The starting design is a 63-residue minibinder that lays a three-stranded sheet and a long loop against siroheme decarboxylase from Pseudomonadota.

The target sequence: MNIDAVDRQIIQATQAGLPLVAQPYQAVAEELGLPVEDVMQRLARMQRDGIIRRIAAVPNHYKLGYRYNGMTVWDVADRYVDSLGPKVAELPFVSHCYQRPRHLPDWPYNLFAMVHGKTEQDAERQVAAIADLLGERARSHEVLYSTKILKKTGLRIGG

The starting binder: RDLLDFTLDELDELYRRDDSEEKSFLNGDSSAFVVFWDGKLYVVLIEYDDDGEPDSAFIFQYR

The two are predicted to dock like this:
Amino acid sequence: MNIDAVDRQIIQATQAGLPLVAQPYQAVAEELGLPVEDVMQRLARMQRDGIIRRIAAVPNHYKLGYRYNGMTVWDVADRYVDSLGPKVAELPFVSHCYQRPRHLPDWPYNLFAMVHGKTEQDAERQVAAIADLLGERARSHEVLYSTKILKKTGLRIGG
Amino acid sequence: RDLLDFTLDELDELYRRDDSEEKSFLNGDSSAFVVFWDGKLYVVLIEYDDDGEPDSAFIFQYR
């Protein structure tokens, strides 16, 4: 995939890391005169396509104004999880997706998919999309919103 | 002691002691696992830097 001039501007603005502010992608977007969603989509595409490996600072959806960071956990029949897990992971709003063993009787969930919403309603729509995809193969689910976020330093001082 | 008071290194130690199988469906330097601590259940997601050191984490408290 080729990169365009806007992609190059974003790379130059972020190659040493992100600004030390509450909403660093918003700050980059404002500096470049671009919508924040466009900046995020272009960075995600370039990372997916191998054009960039990582940004020096680890981006955090909470810092981008996504207040509803939900770990969705699903009880998916074991015979379907290997085929359905990758499909859930391909949803554009899923940032992390794992299979883990159940811990019965208290924790029946074996598929994890993390979602991010700017509003509670956005997060609910993302959960519903996962539920539609899984259908009756998911026996139950829960949504756990982050109680705490820890961050080591990953900040840069931009020039 | 509340799990919410743990440091990144302490959470990583819990992950290192977790011997259950993990399969990730997305590329990335991260792991999510279940922690039973002081009668409560949590999900912890840890993200790692290029050197394999813990860099950030999310703690999700279940009931």

The binder's loop runs along the target's strand around Tyr98 and Arg100, and its sheet covers the target's Met71, Trp107, Phe112 and Met114. Its third strand pairs with the target's stretch from Thr147 to Lys152, where its first helix also rests. Every structure and every effect on binding here is computed, not measured. Replacements are always in the binder, the residues they contact are the target's, and the starting design is the first lead.

The first step combines Ala32Tyr and Glu47Leu. Ala32 sits against Tyr98 and Phe112, while Glu47 hydrogen-bonds to His96. The predicted loss is large. The tyrosine reaches Met71 and Arg100, but the leucine hardly meets His96. An oversized ring within the interface, the missing hydrogen bond, or both could be responsible.

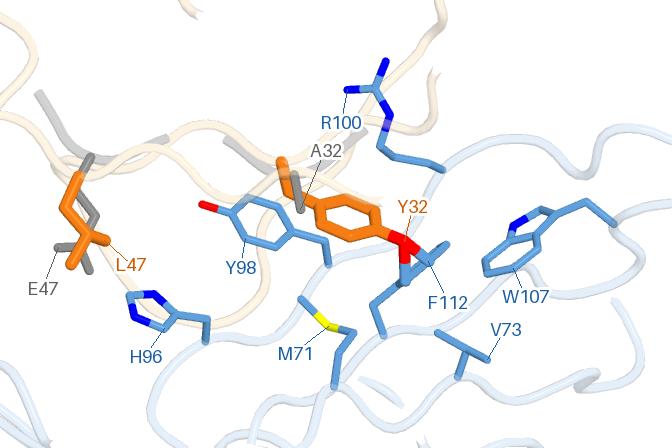
Ala32Tyr and Glu47Leu near Met71, His96, Tyr98 and Phe112, with old side chains in gray, new ones in orange and target residues in blue. In every panel, a dashed line is a polar contact in that particular model; the text follows the consensus of the predictions, so the two can differ.

Next come Ser20Asp and Phe58Ile. Ser20, in the loop, hydrogen-bonds to Arg100, and Phe58, on the third strand, lies against Asn69, Met114 and Ile149. Predicted binding is essentially unchanged, so the lead stays. The aspartate bonds to His103 instead, and the isoleucine touches Ser146 and Ile149, suggesting that both positions have some latitude.

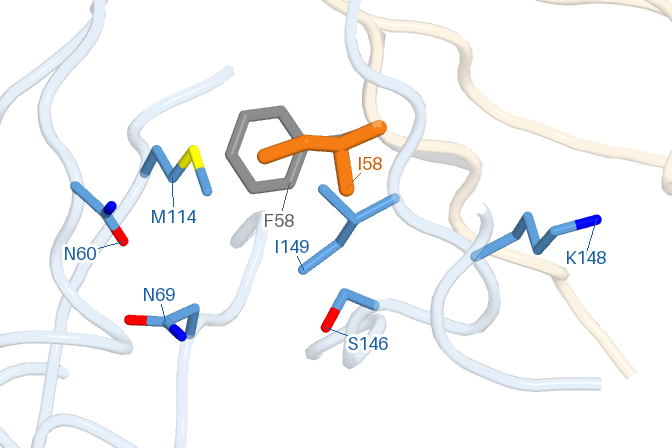
Phe58Ile beside the target's Asn69, Met114, Ser146 and Ile149.

Asp18Tyr and Phe60His alter a loop residue that forms a salt bridge with Arg100 and a strand residue nestled among Met71, Met114, Leu144, Tyr145 and Ser146. The predicted effect is negative. Tyrosine gives up the salt bridge, while histidine hydrogen-bonds to Ser146 but loses Tyr145. A polar ring may suit this greasy patch poorly, though the lost charge pairing could matter as much.

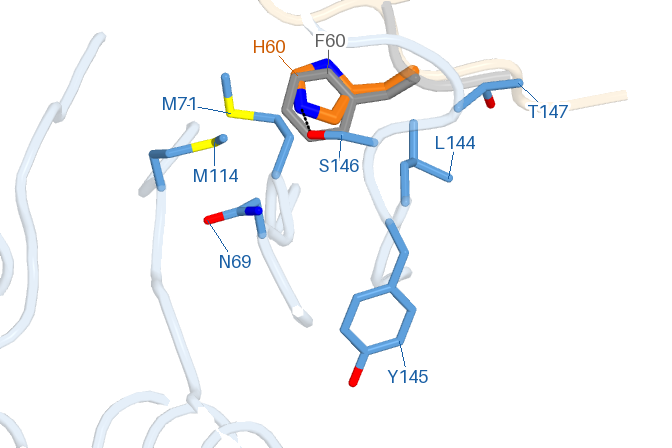
Phe60His among the target's Met71, Met114, Leu144, Tyr145 and Ser146.

The following step pairs Ala32Val, at the site against Tyr98 and Phe112, with Leu41Ile, where the second strand touches Trp107. The result is a predicted gain, and this becomes the current lead. Valine adds Met71 to its contacts, and isoleucine adds Asp106. Both are branched close to the backbone, a shape that suits strands. Since tyrosine at 32 also reached Met71, a modest fit probably matters more than the contact alone, though neither replacement can claim sole credit.

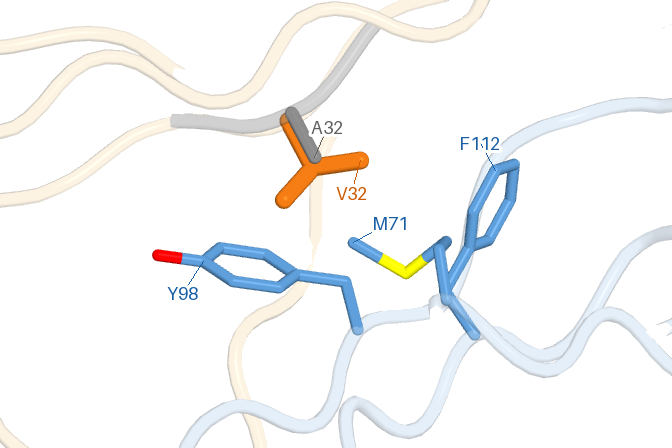
Ala32Val with the target's Met71, Tyr98 and Phe112.

Leu8Tyr changes a helix residue resting on Leu150 and Lys152, and Glu22Arg changes a loop residue that touches Tyr98 and forms a salt bridge with Arg100. By the model, this design is much less likely to bind. The tyrosine adds Lys151, but the new arginine puts positive charge beside Arg100, which also loses its salt bridge with the binder's Asp18. Disruption of that charged cluster is a plausible cause.

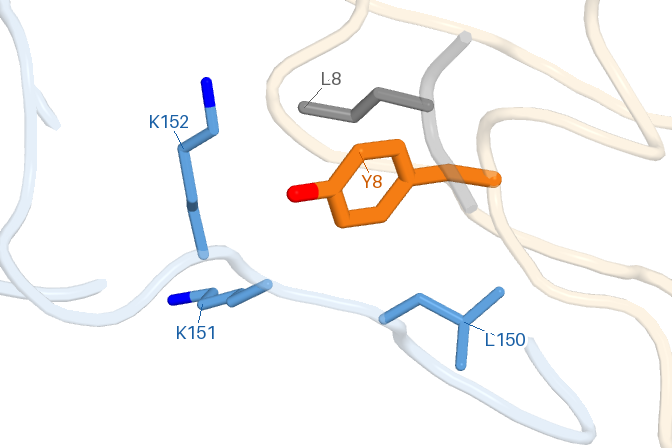
Leu8Tyr against the target's Leu150, Lys151 and Lys152.

Then come Lys23Asn and Tyr62Leu. Lys23 forms a salt bridge with Asp82. Tyr62, ending the third strand, contacts Trp107, Glu142 and Leu144 and hydrogen-bonds to Tyr109. Predicted binding is weaker. Asparagine trades the salt bridge for a hydrogen bond to Gln99, and leucine loses Tyr109 altogether. The tyrosine's reach and hydroxyl may be useful here, although the binder's Ser20 also lets go of Arg100.

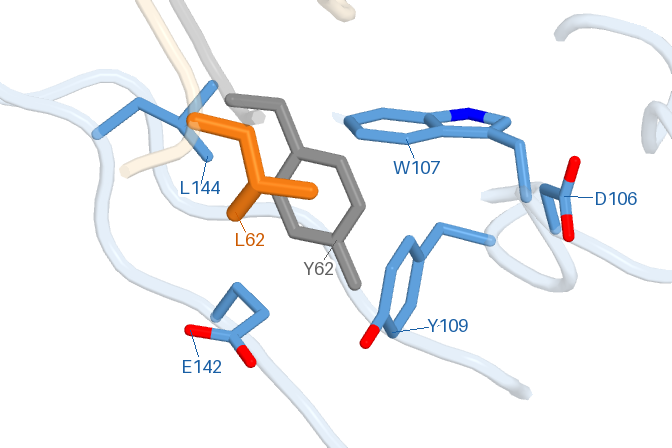
Tyr62Leu near the target's Trp107, Tyr109, Glu142 and Leu144.

Lys23Arg revisits the partner of Asp82, alongside Asp55Glu, at a residue that touches Ala57 and pairs through its backbone with Lys152. The predicted effect is neutral, and neither is kept. Arginine preserves the salt bridge, and glutamate forms a new one with Arg54. Exposed charge pairs compete with water, which may explain why the addition makes little difference.

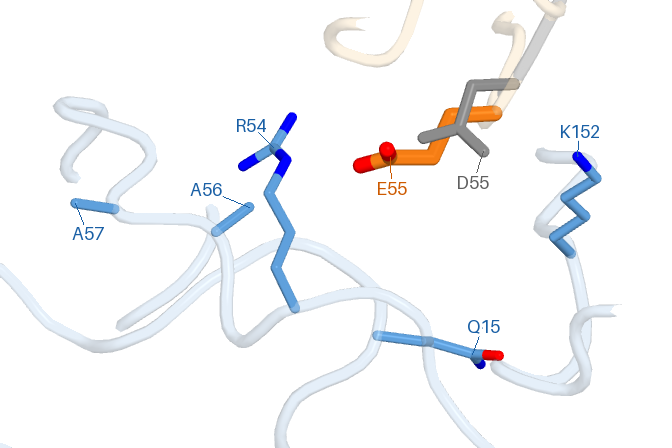
Asp55Glu with the target's Arg54, Ala57 and Lys152.

The next step makes Ser31Met and Pro54Tyr. Ser31 has a backbone hydrogen bond with Tyr98, while Pro54, in the loop before the third strand, only grazes Lys152. A large predicted loss follows. The tyrosine hydrogen-bonds to Lys152, but the methionine loses the bond to Tyr98, and the binder's Val32 slips off Met71. The sheet may sit differently, or the loop may miss proline's rigidity.

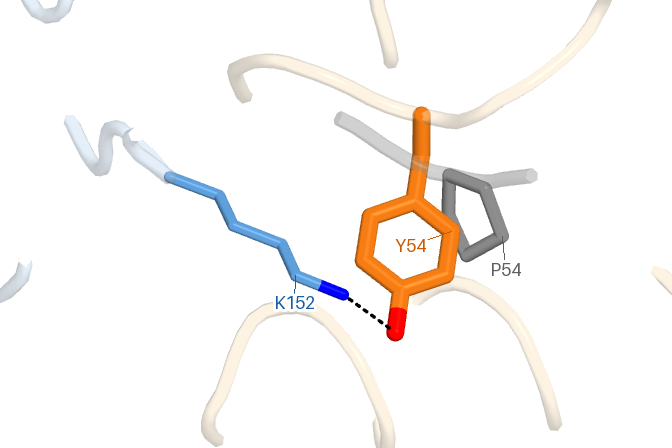
Pro54Tyr beside the target's Lys152.

Ser20Thr and Phe36Met change a residue hydrogen-bonded to Arg100 and one resting on His103. The model finds the design about as likely to bind as the current lead, which stays. Threonine keeps serine's hydroxyl and its bonds, and methionine still covers His103, so each seems able to do the old job.

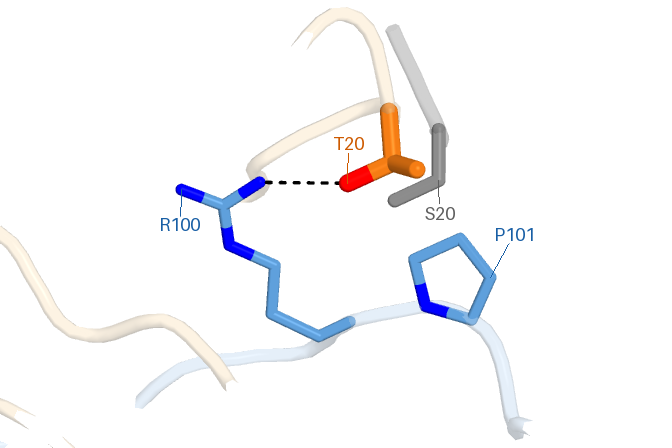
Ser20Thr next to the target's Arg100 and Pro101.

Lys23Phe replaces the partner of Asp82, and Phe58Met replaces the ring against Pro59, Asn69, Met114 and Ile149. There is no real predicted gain or loss, and both are set aside. The new phenylalanine finds Met40, Leu43, Ala44 and Gln47 while keeping the backbone bond to Gln99, and methionine retains Met114 and Ile149. The Asp82 salt bridge appears replaceable.

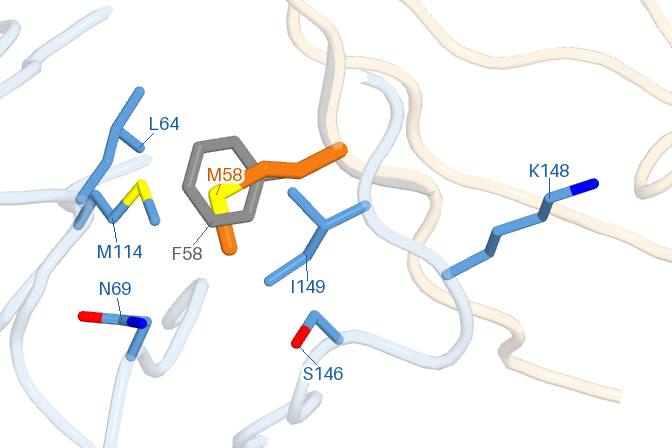
Phe58Met near the target's Asn69, Met114 and Ile149, with the old binder laid onto the new pose.

Leu11Thr and Ser56Phe follow. Leu11 leans from the helix onto Leu150, and Ser56 hydrogen-bonds to the backbone of Ala57. Here the predicted effect is negative. Threonine scarcely reaches Leu150, and phenylalanine exchanges the hydrogen bond for contact with Asn60 and Lys151. Those polar neighbors may be poor compensation for the lost leucine packing and bond.

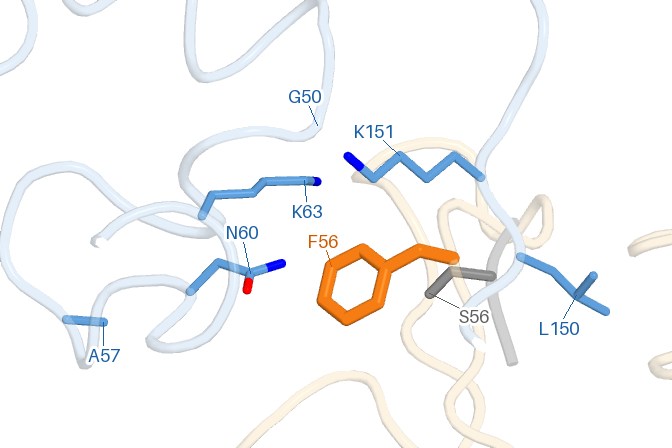
Ser56Phe among the target's Ala57, Asn60 and Lys151.

In the next pair, Glu21Thr changes a loop residue that only brushes Gln99, Arg100 and Pro101, and Ser30Ala changes one bonded to Tyr98 through both side chain and backbone. Predicted binding holds level, leaving the lead in place. Threonine stays peripheral, and alanine keeps the backbone bond, so the serine's hydroxyl looks dispensable.

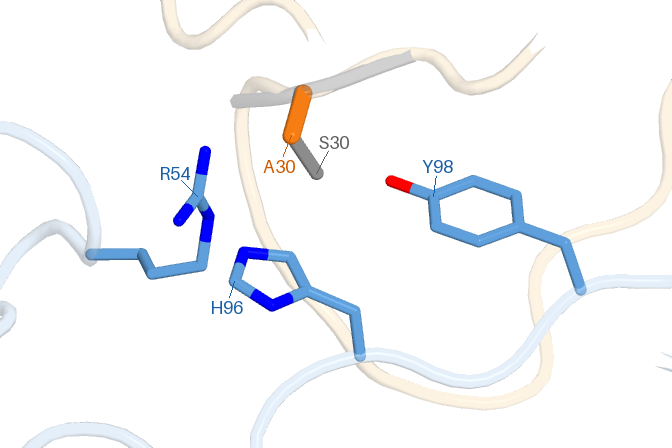
Ser30Ala near the target's His96 and Tyr98, with the old binder laid onto the new pose.

Ser24Asn alters a loop residue lying against Tyr98, and Asp55Ala shortens the side chain touching Ala57. The prediction hardly moves, and neither is carried forward. Asparagine adds a hydrogen bond to Tyr98, while alanine maintains the backbone pairing with Lys152. Position 55 seems to contribute mostly through its backbone.

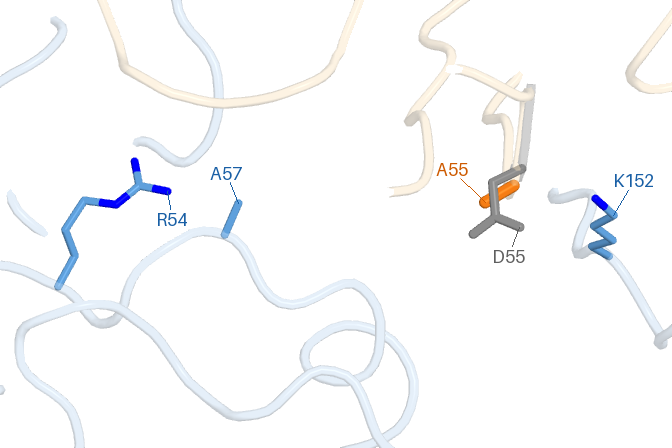
Asp55Ala with the target's Arg54, Ala57 and Lys152.

Ser24Asp and Phe58Asp put acids in place of the serine against Tyr98 and the ring against Pro59, Asn69, Met114 and Ile149. Predicted binding is stronger, making this the current lead. Asp24 hydrogen-bonds to Tyr98, and Asp58 hydrogen-bonds to Ser146 while still touching Ile149. Asparagine at 24 bonded to Tyr98 without a gain, so charge may be part of the explanation, given the target's nearby Arg100 and Lys148. The two contributions cannot be separated.

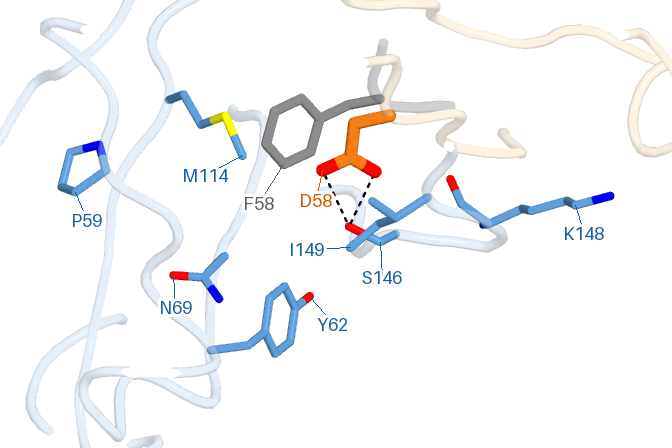
Phe58Asp among the target's Asn69, Met114, Ser146, Lys148 and Ile149.

Next are Glu22Lys and Asp24Ser, at the residues that form a salt bridge with Arg100 and a hydrogen bond with Tyr98, respectively. The design is less likely to bind, by the model. Both interactions vanish, and the binder's Asp18 and Ser20 also lose their bonds to Arg100. Removing two acids and adding a base probably leaves the loop badly matched to that arginine.

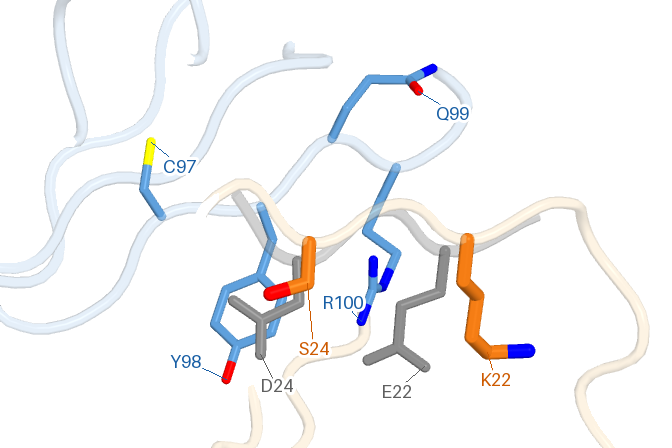
Glu22Lys and Asp24Ser near the target's Tyr98, Gln99 and Arg100.

Leu4Asp comes with Glu22Leu. Leu4, ahead of the helix, lies on Thr147 and Lys148, and Glu22 is again paired with Arg100. The predicted effect is strongly negative. The aspartate loses Thr147, and the leucine touches Arg100 without balancing its charge. The binder's Asp24 picks up a salt bridge there, but Asp18 loses its own. This suggests that position 22 needs an acid, not merely the absence of a base, though Leu4Asp may share the blame.

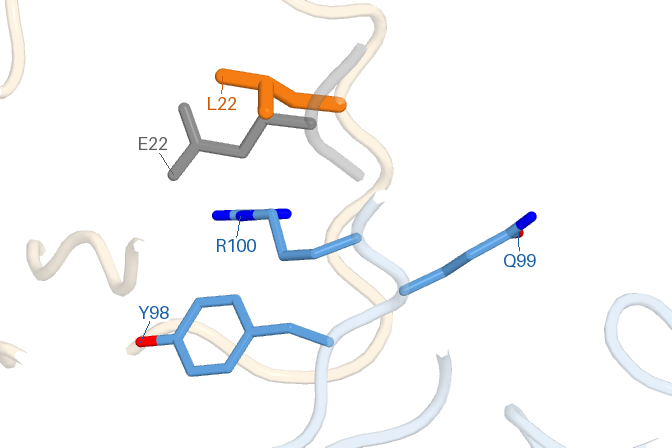
Glu22Leu beside the target's Tyr98, Gln99 and Arg100.

Another step tries Phe25Leu and Asp58Ser. Phe25 reaches from the loop to Gly85, Pro86, Cys97, Tyr98, Gln99 and Leu111, while Asp58 bonds to Ser146. Predicted binding is about the same, and the lead is retained. Leucine loses Tyr98 and Leu111 but keeps the backbone bond to Cys97, and serine makes little contact. The contacts do not explain this tolerance, which cautions against crediting the earlier gain to the Ser146 bond.

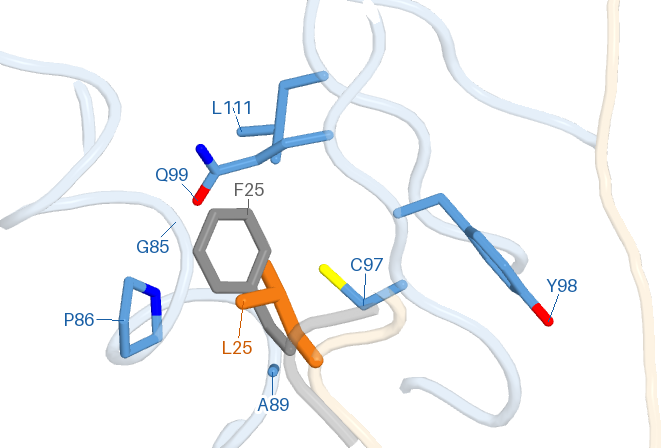
Phe25Leu among the target's Gly85, Pro86, Cys97, Tyr98, Gln99 and Leu111.

Phe33Trp and Val34Ile enlarge neighbors on the first strand, one just skimming Arg100 and the other seated on Trp107 and Phe112. The outcome is a predicted loss. Tryptophan gains nothing, while isoleucine adds Arg100 and His103. The binder's Val32 loses Met71 and its Asp24 loses the bond to Tyr98, so the extra bulk may be nudging the sheet out of place.

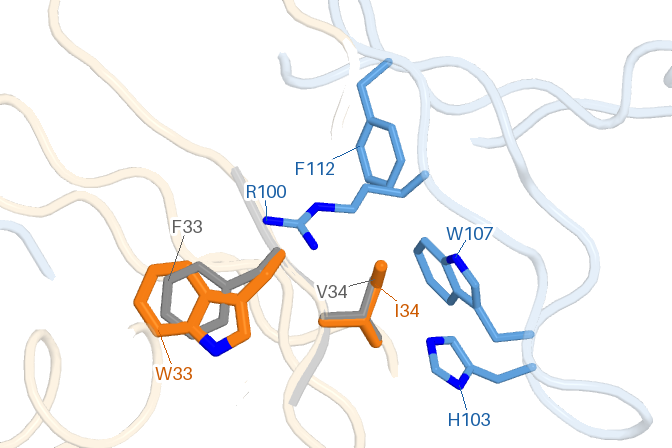
Val34Ile and Phe33Trp near the target's Arg100, His103, Trp107 and Phe112.

Leu4Asp returns with Leu11Val, replacing the leucine on Thr147 and Lys148 and the one on Leu150. Predicted binding weakens, and neither is kept. Valine still touches Leu150, but aspartate loses Thr147 and the backbone bond to Lys148. Both designs with Asp4 fare worse, hinting that hydrophobic cover matters more here than an acid near the lysine.

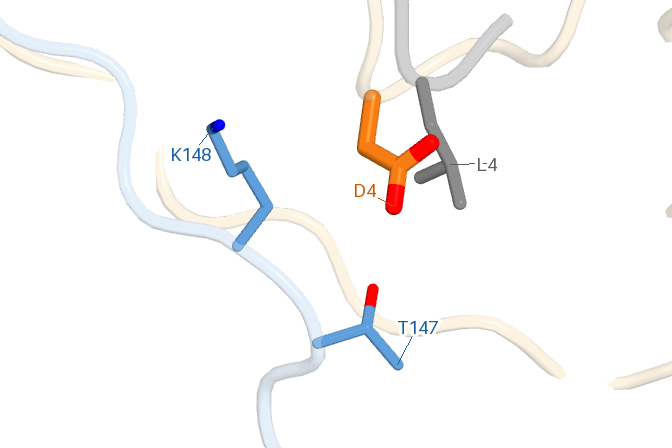
Leu4Asp against the target's Thr147 and Lys148.

The best design overall carries Ser24Asp, Ala32Val, Leu41Ile and Phe58Asp. Its predicted binding is much stronger than the starting design's, and its interface is modelled with confidence.

Its sequence: RDLLDFTLDELDELYRRDDSEEKDFLNGDSSVFVVFWDGKIYVVLIEYDDDGEPDSADIFQYR

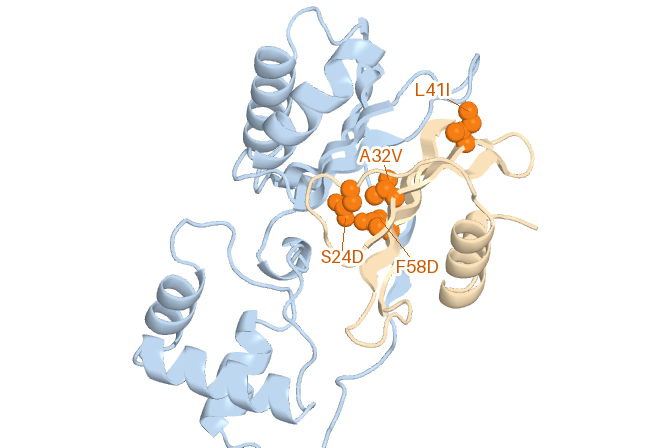
The whole final complex, with the target in pale blue, the binder in pale orange and the side chains that differ from the start as orange spheres.

The predictions favor a binder that pairs its backbone with two stretches of the target, Cys97 to Arg100 and Thr147 to Lys152, and fills the space between with well-fitted hydrophobic side chains. On the binder, that means valines at 32 and 34, isoleucine at 41, phenylalanine at 60 and tyrosine at 62, facing the target's patch around Met71, Trp107, Phe112 and Leu144. Leucines at 4, 8 and 11 cover the target's surface from Thr147 to Lys152.

Around the target's Arg100 and Tyr98, the model prefers an acidic loop, with Glu22 supported by Asp18 and Asp24. Binder position 58 accepts varied side chains, with aspartate in the best design, and positions 20, 30 and 55 also have latitude. Since every replacement comes paired, these preferences remain inferences. The predictions argue against removing the acid at 22, adding bulk at 31 to 34, or shortening the leucines at 4 and 11.